User: How does a small protein grip a surface where helices and strands present greasy side chains among charged ones? The target is a putative restriction endonuclease domain-containing protein from Pleomorphomonas, and the binder is a 67-residue minibinder.

Target: MTRLAETPMSVEEFLRWQETQEERHELVDGRPRLMTGGTRAHRLISRNVLTFLHGALRGKPGQPMDEFAVVTAAGNIRYPDVLVDCGKGQLGDHLATGPTVVIEVASPTSLTTDYLQKPRDYASVPTISTYVILNQDIMRAAVLRRAGSELVLEGEAMGRHGLVDLPEIGVRLSLADVYEGLDLKE

Starting binder: MKETTEKMKVKKDGKPIEVEVKVTNYPEENYYDIKITDPEGKEKSERIPAKEPNLLVYFLVEKYVNN

Predicted structure:
């Protein structure tokens, strides 16, 4: 039996423990939770987003990263599929220092209850201003934006002509680009 | 049966409102019940098959609050 069932892990304990594990975990309510592997669609969408942001942010502040850690005020550690970190960090860092945009591809096997907790988690990170959730099977995105201490669901983008504005990093994300190569129906 | 209740903010007519979202998972019966309650106490409910339906709770909230 691990310490998982008995004593909540701190962020530092989790990071050391994670280095010894073959599988990626996130830290939720003091407990490591195994992260499921992504489908081909999941990986292609994440790659398309990361590649677009890398090109669009060249020469600008903000570094797009895949599967990099965000620490929340409650001591959770999340690894969104893509984040943009505008903080000044060091190459040896394991944690984002100023994440501004978080983008996740919804997994078909994700628990619905986890999606209810994530907006509160990300809202507790004051630098995060936009949280985008992308569907895998249709061209559709939910967009939550910061208002004060909270992230507010402000609408959705749909179809190949759908657009998600990311004004804090000065780009516009096209769903046609997000879903390129997946041949999804609108 | 697992049940989760959370509050979330959603934009309606340009202004944030708070809704309560209750998700009940019935794993042996293979469905979820989702109940969304607005600030005035009005409730909207839906039963959704547990097989992954490509429907995020955020899309349901957006639909029920704004359409």
């Amino acid at each position: 039996m691990t310490r998982l069932a008995e004593t909540p892990m701190s962020v530092e304990e989790f990071l050391r423990w994670q280095e010894t594990q073959e599988e990626r975990h996130e830290l939720v309510d003091g407990r490591p939770r195994l992260m499921t592997g992504g489908t081909r669609a999941h990986r292609l969408i994440s790659r398309n987003v990361l590649t677009f942001l890398h090109g669009a942010l060249r020469g600008k502040p903000g570094q797009p990263m895949d599967e990099f850690a965000v620490v929340t005020a409650a001591g959770n550690i999340r690894y969104p599929d893509v984040l943009v970190d505008c903080g000044k960090g060091q190459l040896g860092d394991h944690l984002a220092t100023g994440p501004t945009v978080v983008i996740e591809v919804a997994s078909p096997t994700s628990l619905t209850t986890d999606y209810l907790q994530k907006p509160r988690d990300y809202a507790s990170v004051p630098t995060i201003s936009t949280y985008v959730i992308l569907n895998q099977d249709i061209m559709r995105a939910a967009v939550l934006r910061r208002a004060g201490s909270e992230l507010v669901l402000e609408g959705e983008a749909m179809g190949r002509h759908g657009l998600v504005d990311l004004p804090e990093i000065g780009v516009r994300l096209s769903l046609a680009d997000v879903y390129e190569g997946l041949d999804l129906k609108e | 049966m697992k049940e989760t209740t959370e509050k979330m903010k959603v934009k309606k007519d340009g202004k944030p409102i708070e809704v309560e979202v209750k998700v009940t998972n019935y794993p042996e019966e293979n469905y979820y019940d989702i109940k969304i309650t607005d600030p005035e106490g009005k409730e909207k409910s839906e039963r959704i098959p547990a097989k992954e339906p490509n429907l995020l709770v955020y899309f349901l909230v957006e639909k029920y609050v704004n359409n």

Reply: It has to cover nonpolar surface without stranding polar groups away from water. Every structure and outcome here is computed, with no binding measurements behind it. Residues numbered above 100 are the target's, and the rest are the binder's. Each mutant is made from the best so far, the working design, and compared with it.

User: What happens with Lys7 to Pro, Leu55 to Ile and Glu62 to Asn?

Reply: Lys7, in the binder's first strand, and Leu55, in its helix, have no steady target contact, while Glu62 grazes Leu153 and Gly155. The modelled interface improves, and this becomes the working design. Ile55 nestles against Ala106, Ile133, Leu134 and Asn135, whereas Pro7 and Asn62 make little or no contact. Isoleucine's shape probably suits that patch, though no mutation is isolated.

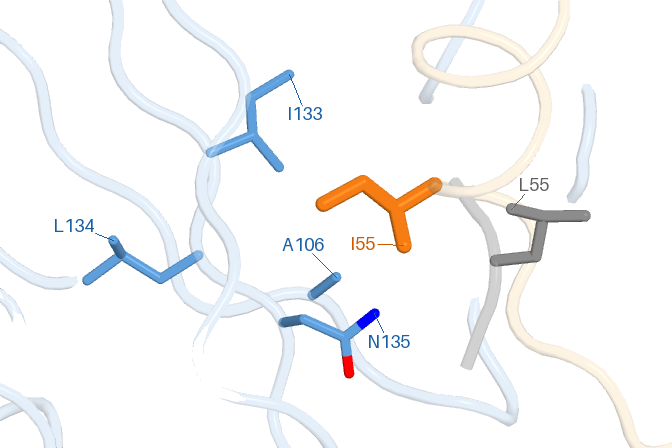
Leu55 to Ile, with the old binder laid onto the new pose, the old side chain gray, the new one orange, and target Ala106, Ile133, Leu134 and Asn135 blue. Throughout, dashed lines are the polar contacts of just the one model drawn; the text counts only contacts that most of the models share.

User: And Tyr58 to His?

Reply: From the binder's helix, Tyr58 hydrogen-bonds to the backbone of Tyr115 and touches that residue, Pro119, Ile133, Ala142, Leu144 and Leu153. The mutant ranks about the same and is not kept. Histidine retains Tyr115, Ile133, Leu144 and Leu153 without the hydrogen bond, which suggests that tyrosine's hydroxyl is dispensable.

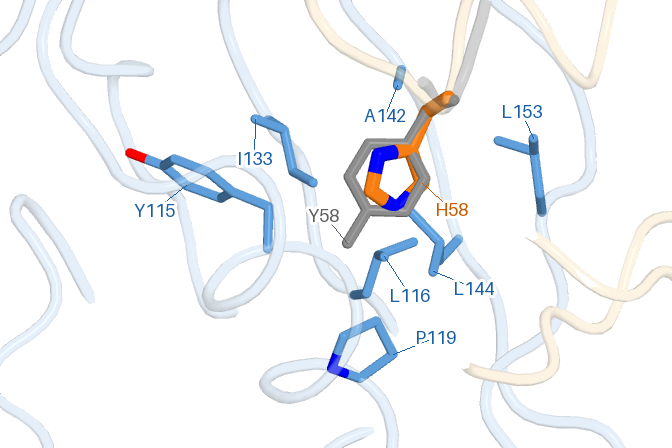
Tyr58 to His, among target Tyr115, Ile133, Leu144 and Leu153.

User: What about Asn25 to Gln, Pro53 to Arg and Phe59 to Leu?

Reply: Asn25 brushes Thr112, and Pro53, in a loop, brushes Pro108 and Asn135. The helix residue Phe59 lies against Arg140, Ala141, Ala142 and Glu156. Predicted affinity decreases sharply. Leu59 no longer reaches the alanines, and Gln25 and Arg53 stay peripheral. Losing the broad ring may be costly, but so may replacing the rigid proline beside Asn54, which loses its hydrogen bonds to the target.

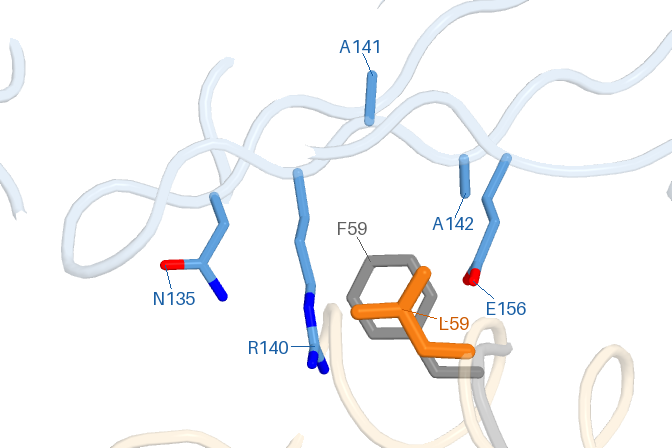
Phe59 to Leu, beside target Arg140, Ala141, Ala142 and Glu156.

User: How do Glu6 to Asp and Lys9 to Arg fare?

Reply: Both sit in the binder's first strand. Glu6 touches Leu116 and forms a salt bridge with Arg120. Lys9 bridges to Glu150, touches Val152 and pairs its backbone with Leu153. Predicted affinity is essentially unchanged, so the working design stands. The replacements preserve those interactions, probably because each keeps its charge.

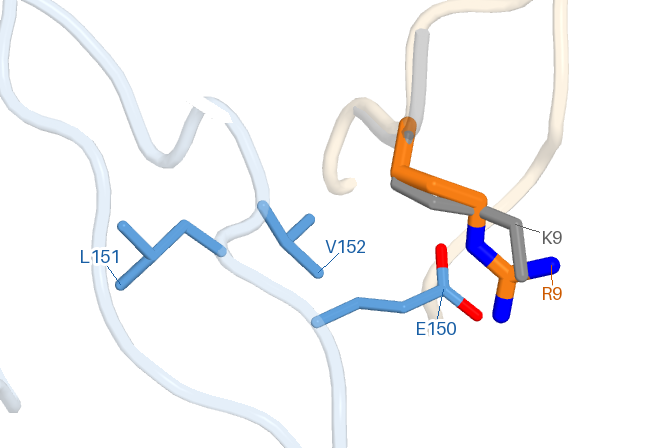
Lys9 to Arg, beside target Glu150, Leu151 and Val152.

User: What follows from Glu6 to Met, Pro7 to Lys and Val23 to Ser?

Reply: Glu6 pairs with Arg120, Pro7 has no steady contact, and Val23, in the second strand, rests on Thr112. This mutant ranks worse. Met6 keeps Leu116 but cannot form the salt bridge, Lys7 grazes Arg120, and Ser23 only skims Leu111. Lost charge pairing and lost packing could both contribute.

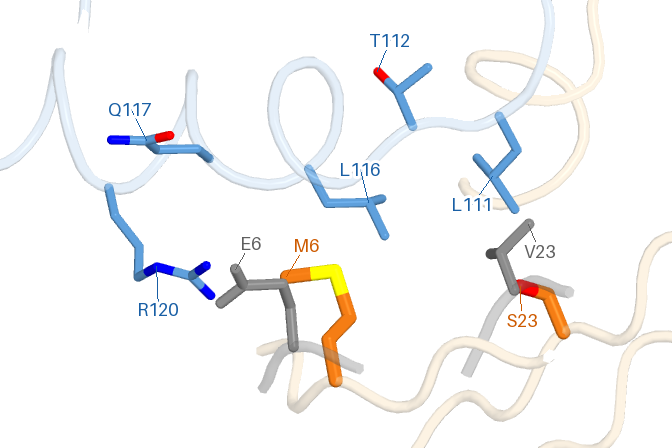
Glu6 to Met and Val23 to Ser, with target Leu111, Thr112, Leu116 and Arg120.

User: And Glu6 to Trp, Pro53 to Met and Asn54 to Gln?

Reply: Glu6 meets Leu116 and Arg120, and Pro53 is peripheral. Asn54, at the start of the binder's helix, hydrogen-bonds to Thr112 and the Ser110 backbone and touches Tyr115. The mutant ranks far worse. It has no reliable placement on the target, so there are no new contacts to explain the result.

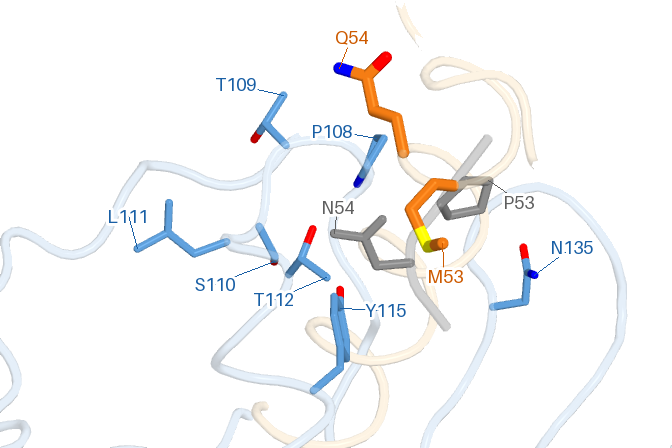
Asn54 to Gln and Pro53 to Met, laid onto the earlier design's pose, near target Pro108, Ser110, Thr112 and Tyr115.

User: What does Tyr58 to Leu do?

Reply: Tyr58 still sits in the largely nonpolar patch between Tyr115 and Leu153, bonded to the Tyr115 backbone. The mutation is expected to enhance affinity and is carried forward. Leu58 touches just Tyr115 and Ala142, while elsewhere Glu6 gains a hydrogen bond to Gln117 and the Pro7 backbone gains one to Arg120. A compact nonpolar side chain may let the binder settle better against the target's helix.

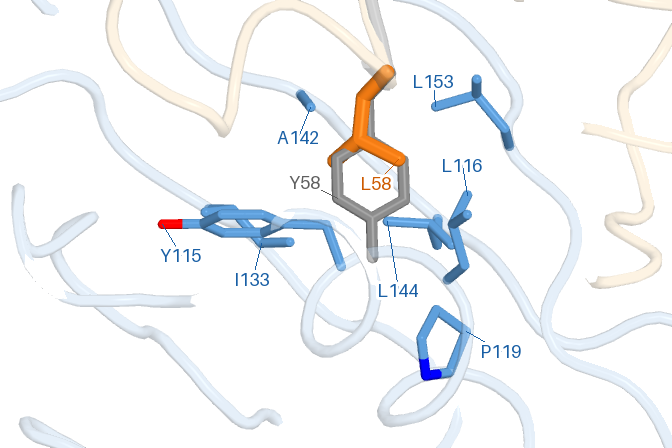
Tyr58 to Leu, among target Tyr115, Pro119, Ala142 and Leu153.

User: How about Glu6 to Met, Lys11 to His and Leu58 to Ile?

Reply: Glu6 bonds to Gln117 and Arg120, and Leu58 meets Tyr115 and Ala142. Lys11 pairs its backbone with Leu153 and its charge with Glu154. The modelled interface deteriorates greatly. Met6 and His11 still touch the target but form no salt bridges, and Ile58 contacts Ile133 and Leu153 instead. Either the missing charges or isoleucine's different branching could be responsible.

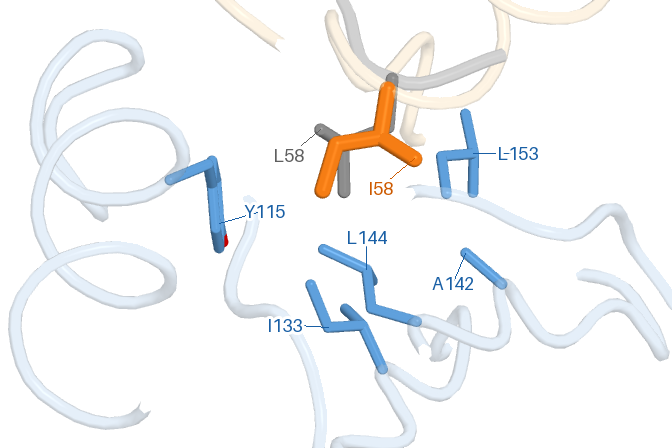
Leu58 to Ile, among target Tyr115, Ile133, Ala142 and Leu153.

User: What comes of Pro16 to Leu, Asn54 to Tyr and Ile55 to Tyr?

Reply: Pro16, in the second strand, rests on Val152. Asn54 bonds to Ser110 and Thr112, and Ile55 fits among Ala106, Tyr115, Ile133 and Asn135. Predicted affinity decreases steeply. Leu16 adds contact with Glu150, Tyr54 hydrogen-bonds to Tyr131 and Tyr55 to Asn135, but the binder shifts and Glu6 loses Gln117. The rings probably need more room than the earlier arrangement offers.

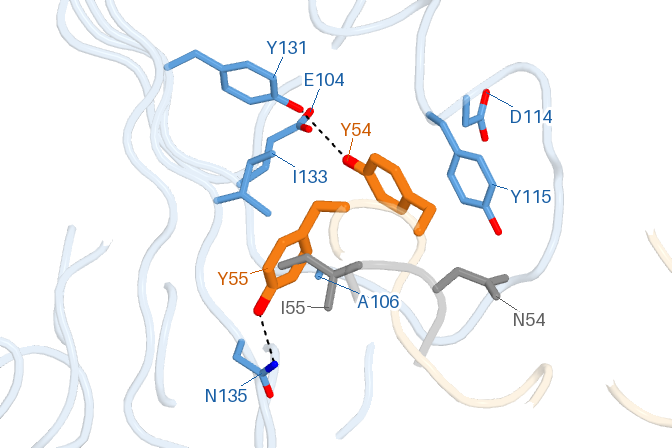
Ile55 to Tyr and Asn54 to Tyr, with target Ala106, Tyr115, Tyr131 and Asn135.

User: And Pro7 to Lys, Ile55 to Leu and Leu58 to Gly?

Reply: Pro7 engages Arg120, while Ile55 and Leu58 both lean on Tyr115 and the target's strands. The combination is expected to reduce affinity greatly. The new residues hardly reach the target, and Asn54 loses its hydrogen bonds there. Glycine removes a side chain and tends to destabilize helices, so it plausibly adds to the lost packing at position 55.

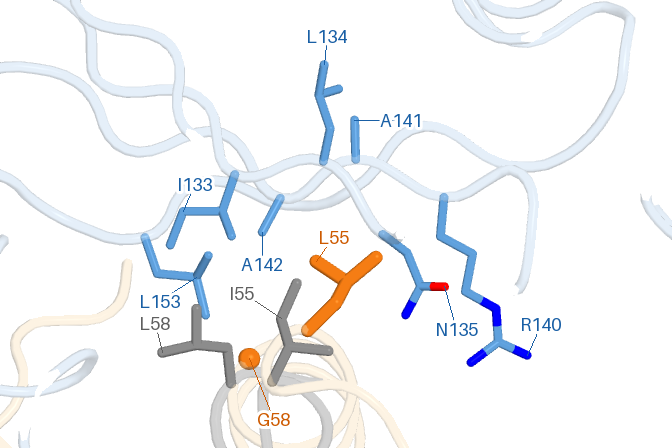
Ile55 to Leu and Leu58 to Gly, with target Ile133, Arg140, Ala142 and Leu153.

User: What about Val10 to Phe, Asn54 to Gln and Ile55 to Leu?

Reply: Val10, in the first strand, lies on Leu153, Asn54 bonds to Ser110 and Thr112, and Ile55 fills the patch around Ile133. The mutant ranks far worse. The binder moves, with Phe10 still on Leu153, Gln54 touching only Thr112 and Leu55 only Ile133. Extra bulk at 10 or 54, or altered shape at 55, may spoil the fit.

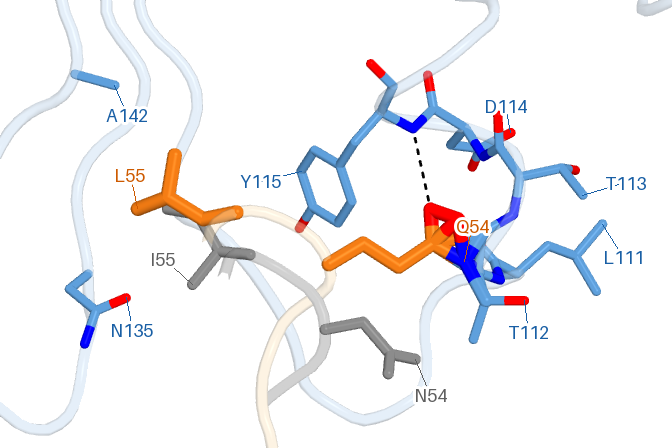
Ile55 to Leu and Asn54 to Gln, with target Thr112, Tyr115 and Asn135.

User: How do Thr4 to Ile, Pro16 to Glu and Val57 to Ala turn out?

Reply: Thr4 touches Thr113, Pro16 touches Val152, and the helix residue Val57 spans Thr112 and Leu116. The modelled interface deteriorates. Ile4 adds Gln117 and Glu16 keeps Val152, but Ala57 loses Thr112 and Pro7 parts from Arg120. Alanine may be too small, or Glu16 may sit poorly by the target's acidic strand.

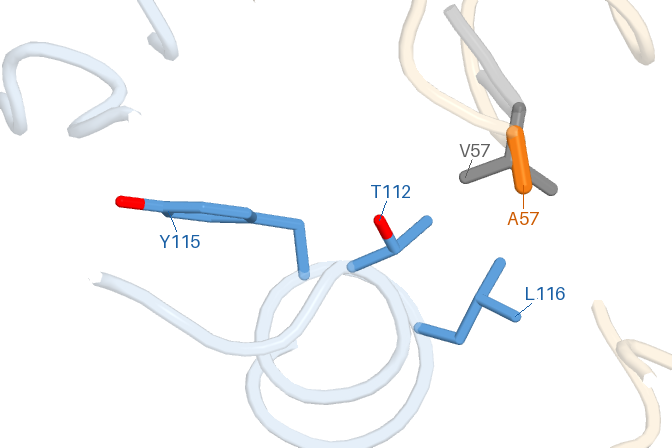
Val57 to Ala, beside target Thr112, Tyr115 and Leu116.

User: What happens with Met8 to Leu and Asn54 to Gly?

Reply: Met8, in the first strand, rests on Leu116. Asn54 bonds to Ser110 and Thr112 and touches Leu111 and Tyr115. Predicted affinity increases, and both mutations enter the working design. Leu8 keeps Leu116, Gly54 only grazes Thr112 and Tyr115, and elsewhere Val23 gains Thr113 and Leu58 gains Leu153. Removing the side chain may allow packing that outweighs the lost hydrogen bonds, although leucine could share the credit.

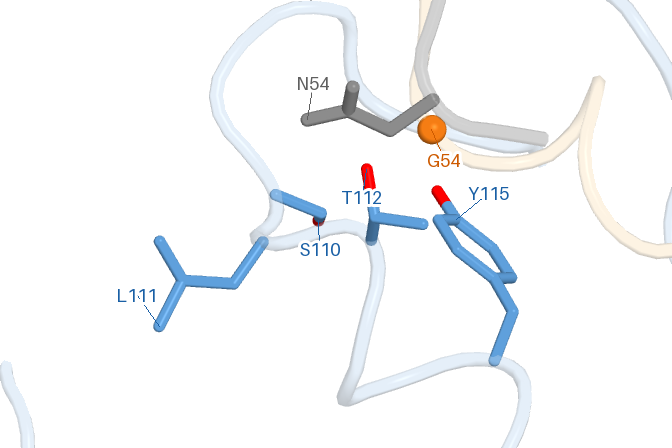
Asn54 to Gly, beside target Ser110, Leu111, Thr112 and Tyr115.

User: And Thr4 to Val, Leu8 to Asp and Val57 to Leu?

Reply: All face the target's helix, with Thr4 on Thr113, Leu8 on Leu116, and Val57 on Thr112 and Leu116. This mutant ranks far worse. Its position is too uncertain for contacts to give a reason. A charge against nonpolar Leu116 is one suspect, and crowding at 57 is another.

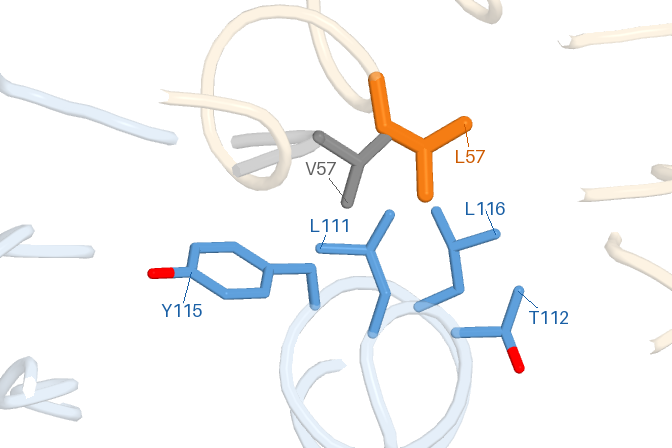
Val57 to Leu, with target Thr112, Tyr115 and Leu116.

User: What follows from Glu6 to Arg, Leu8 to Ile and Phe59 to Trp?

Reply: Glu6 bonds to Gln117 and Arg120, Leu8 touches Leu116, and Phe59 covers Asn135, Arg140, Ala141, Ala142 and Glu156. The modelled interface deteriorates severely. Arg6 and Ile8 touch only Leu116, while Trp59 keeps Arg140 and hydrogen-bonds to Glu156 but leaves the alanines. Arg120 likely repels the reversed charge, and the larger ring may fit poorly.

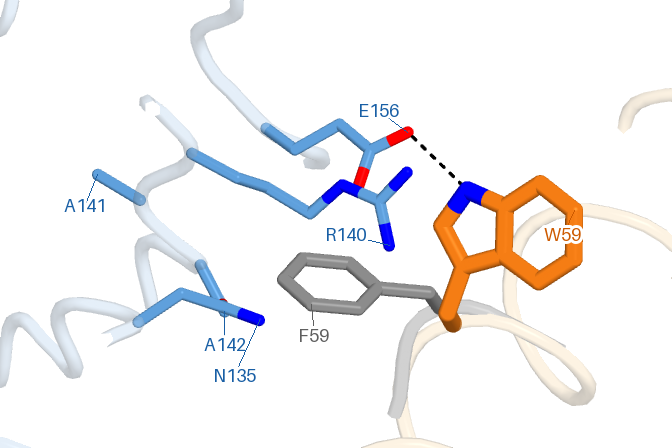
Phe59 to Trp, beside target Arg140, Ala141, Ala142 and Glu156.

User: How about Lys11 to His and Val23 to Ile?

Reply: Lys11 pairs with the Leu153 backbone and with Glu154, and Val23 touches Thr112 and Thr113. Predicted affinity holds about level, and neither mutation is kept. His11 retains the backbone bond and gains Val152 but loses the salt bridge, while Ile23 adds Leu116. That bridge may be dispensable, or the added packing may offset its loss.

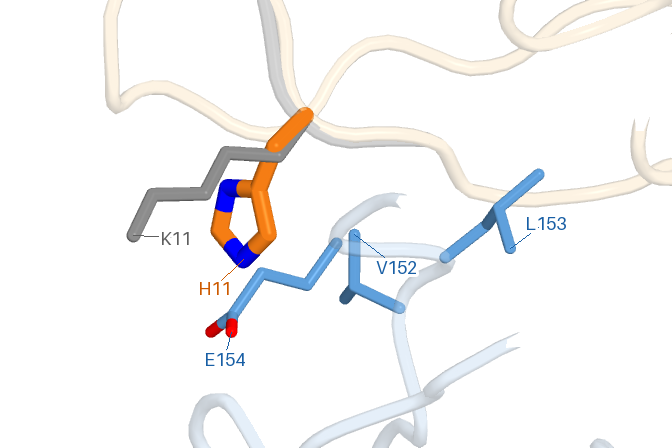
Lys11 to His, beside target Val152, Leu153 and Glu154.

User: And Val10 to Phe with Lys11 to Ser?

Reply: Val10 lies on Leu153, and Lys11 bonds to Leu153 and Glu154. The pair is expected to reduce affinity sharply. No dependable arrangement emerges, so contacts cannot explain it. Phe10 also appears in an earlier mutant that ranks far worse, hinting that it crowds the paired strands, but serine may contribute.

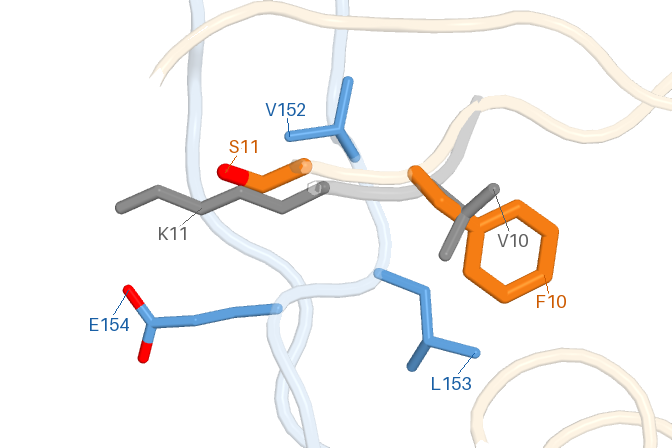
Lys11 to Ser and Val10 to Phe, with target Val152, Leu153 and Glu154.

User: Which design ranks best overall?

Reply: It is the working design that carries Lys7 to Pro, Met8 to Leu, Asn54 to Gly, Leu55 to Ile, Tyr58 to Leu and Glu62 to Asn. It ranks far better than the start, and its interface is predicted with confidence.

Final binder: MKETTEPLKVKKDGKPIEVEVKVTNYPEENYYDIKITDPEGKEKSERIPAKEPGILVLFLVNKYVNN

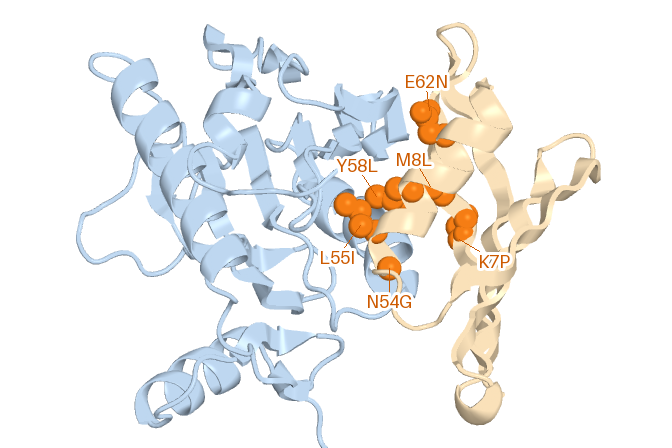
The final complex, with the target pale blue, the binder pale orange and the side chains that differ from the start as orange spheres.

User: What does this target want from a binder?

Reply: The predictions favor a helix with closely fitted nonpolar side chains: Ile55 by Ala106 and Ile133, Val57 on Thr112 and Leu116, Leu58 among Tyr115, Ala142 and Leu153, and Phe59 across Arg140 to Ala142. Only Leu58 shows its benefit in isolation. Glycine at 54 is favored together with Leu8.

On the binder's strands, they favor backbone pairing from positions 9 and 11 to Leu153, with a compact Val10 between. An acid at 6 complements Arg120 and a base at 9 complements Glu150, while Leu8, Val21 and Val23 cover the target's helix.

They disfavor mutants that remove the acid at 6, put an acid at 8, enlarge 10, 54 or 55, strip the side chain from 58, or replace Val57 or Phe59, though all these warnings come from combined mutations. Around the binder's helix, modelled fit appears to matter more than added hydrogen bonds.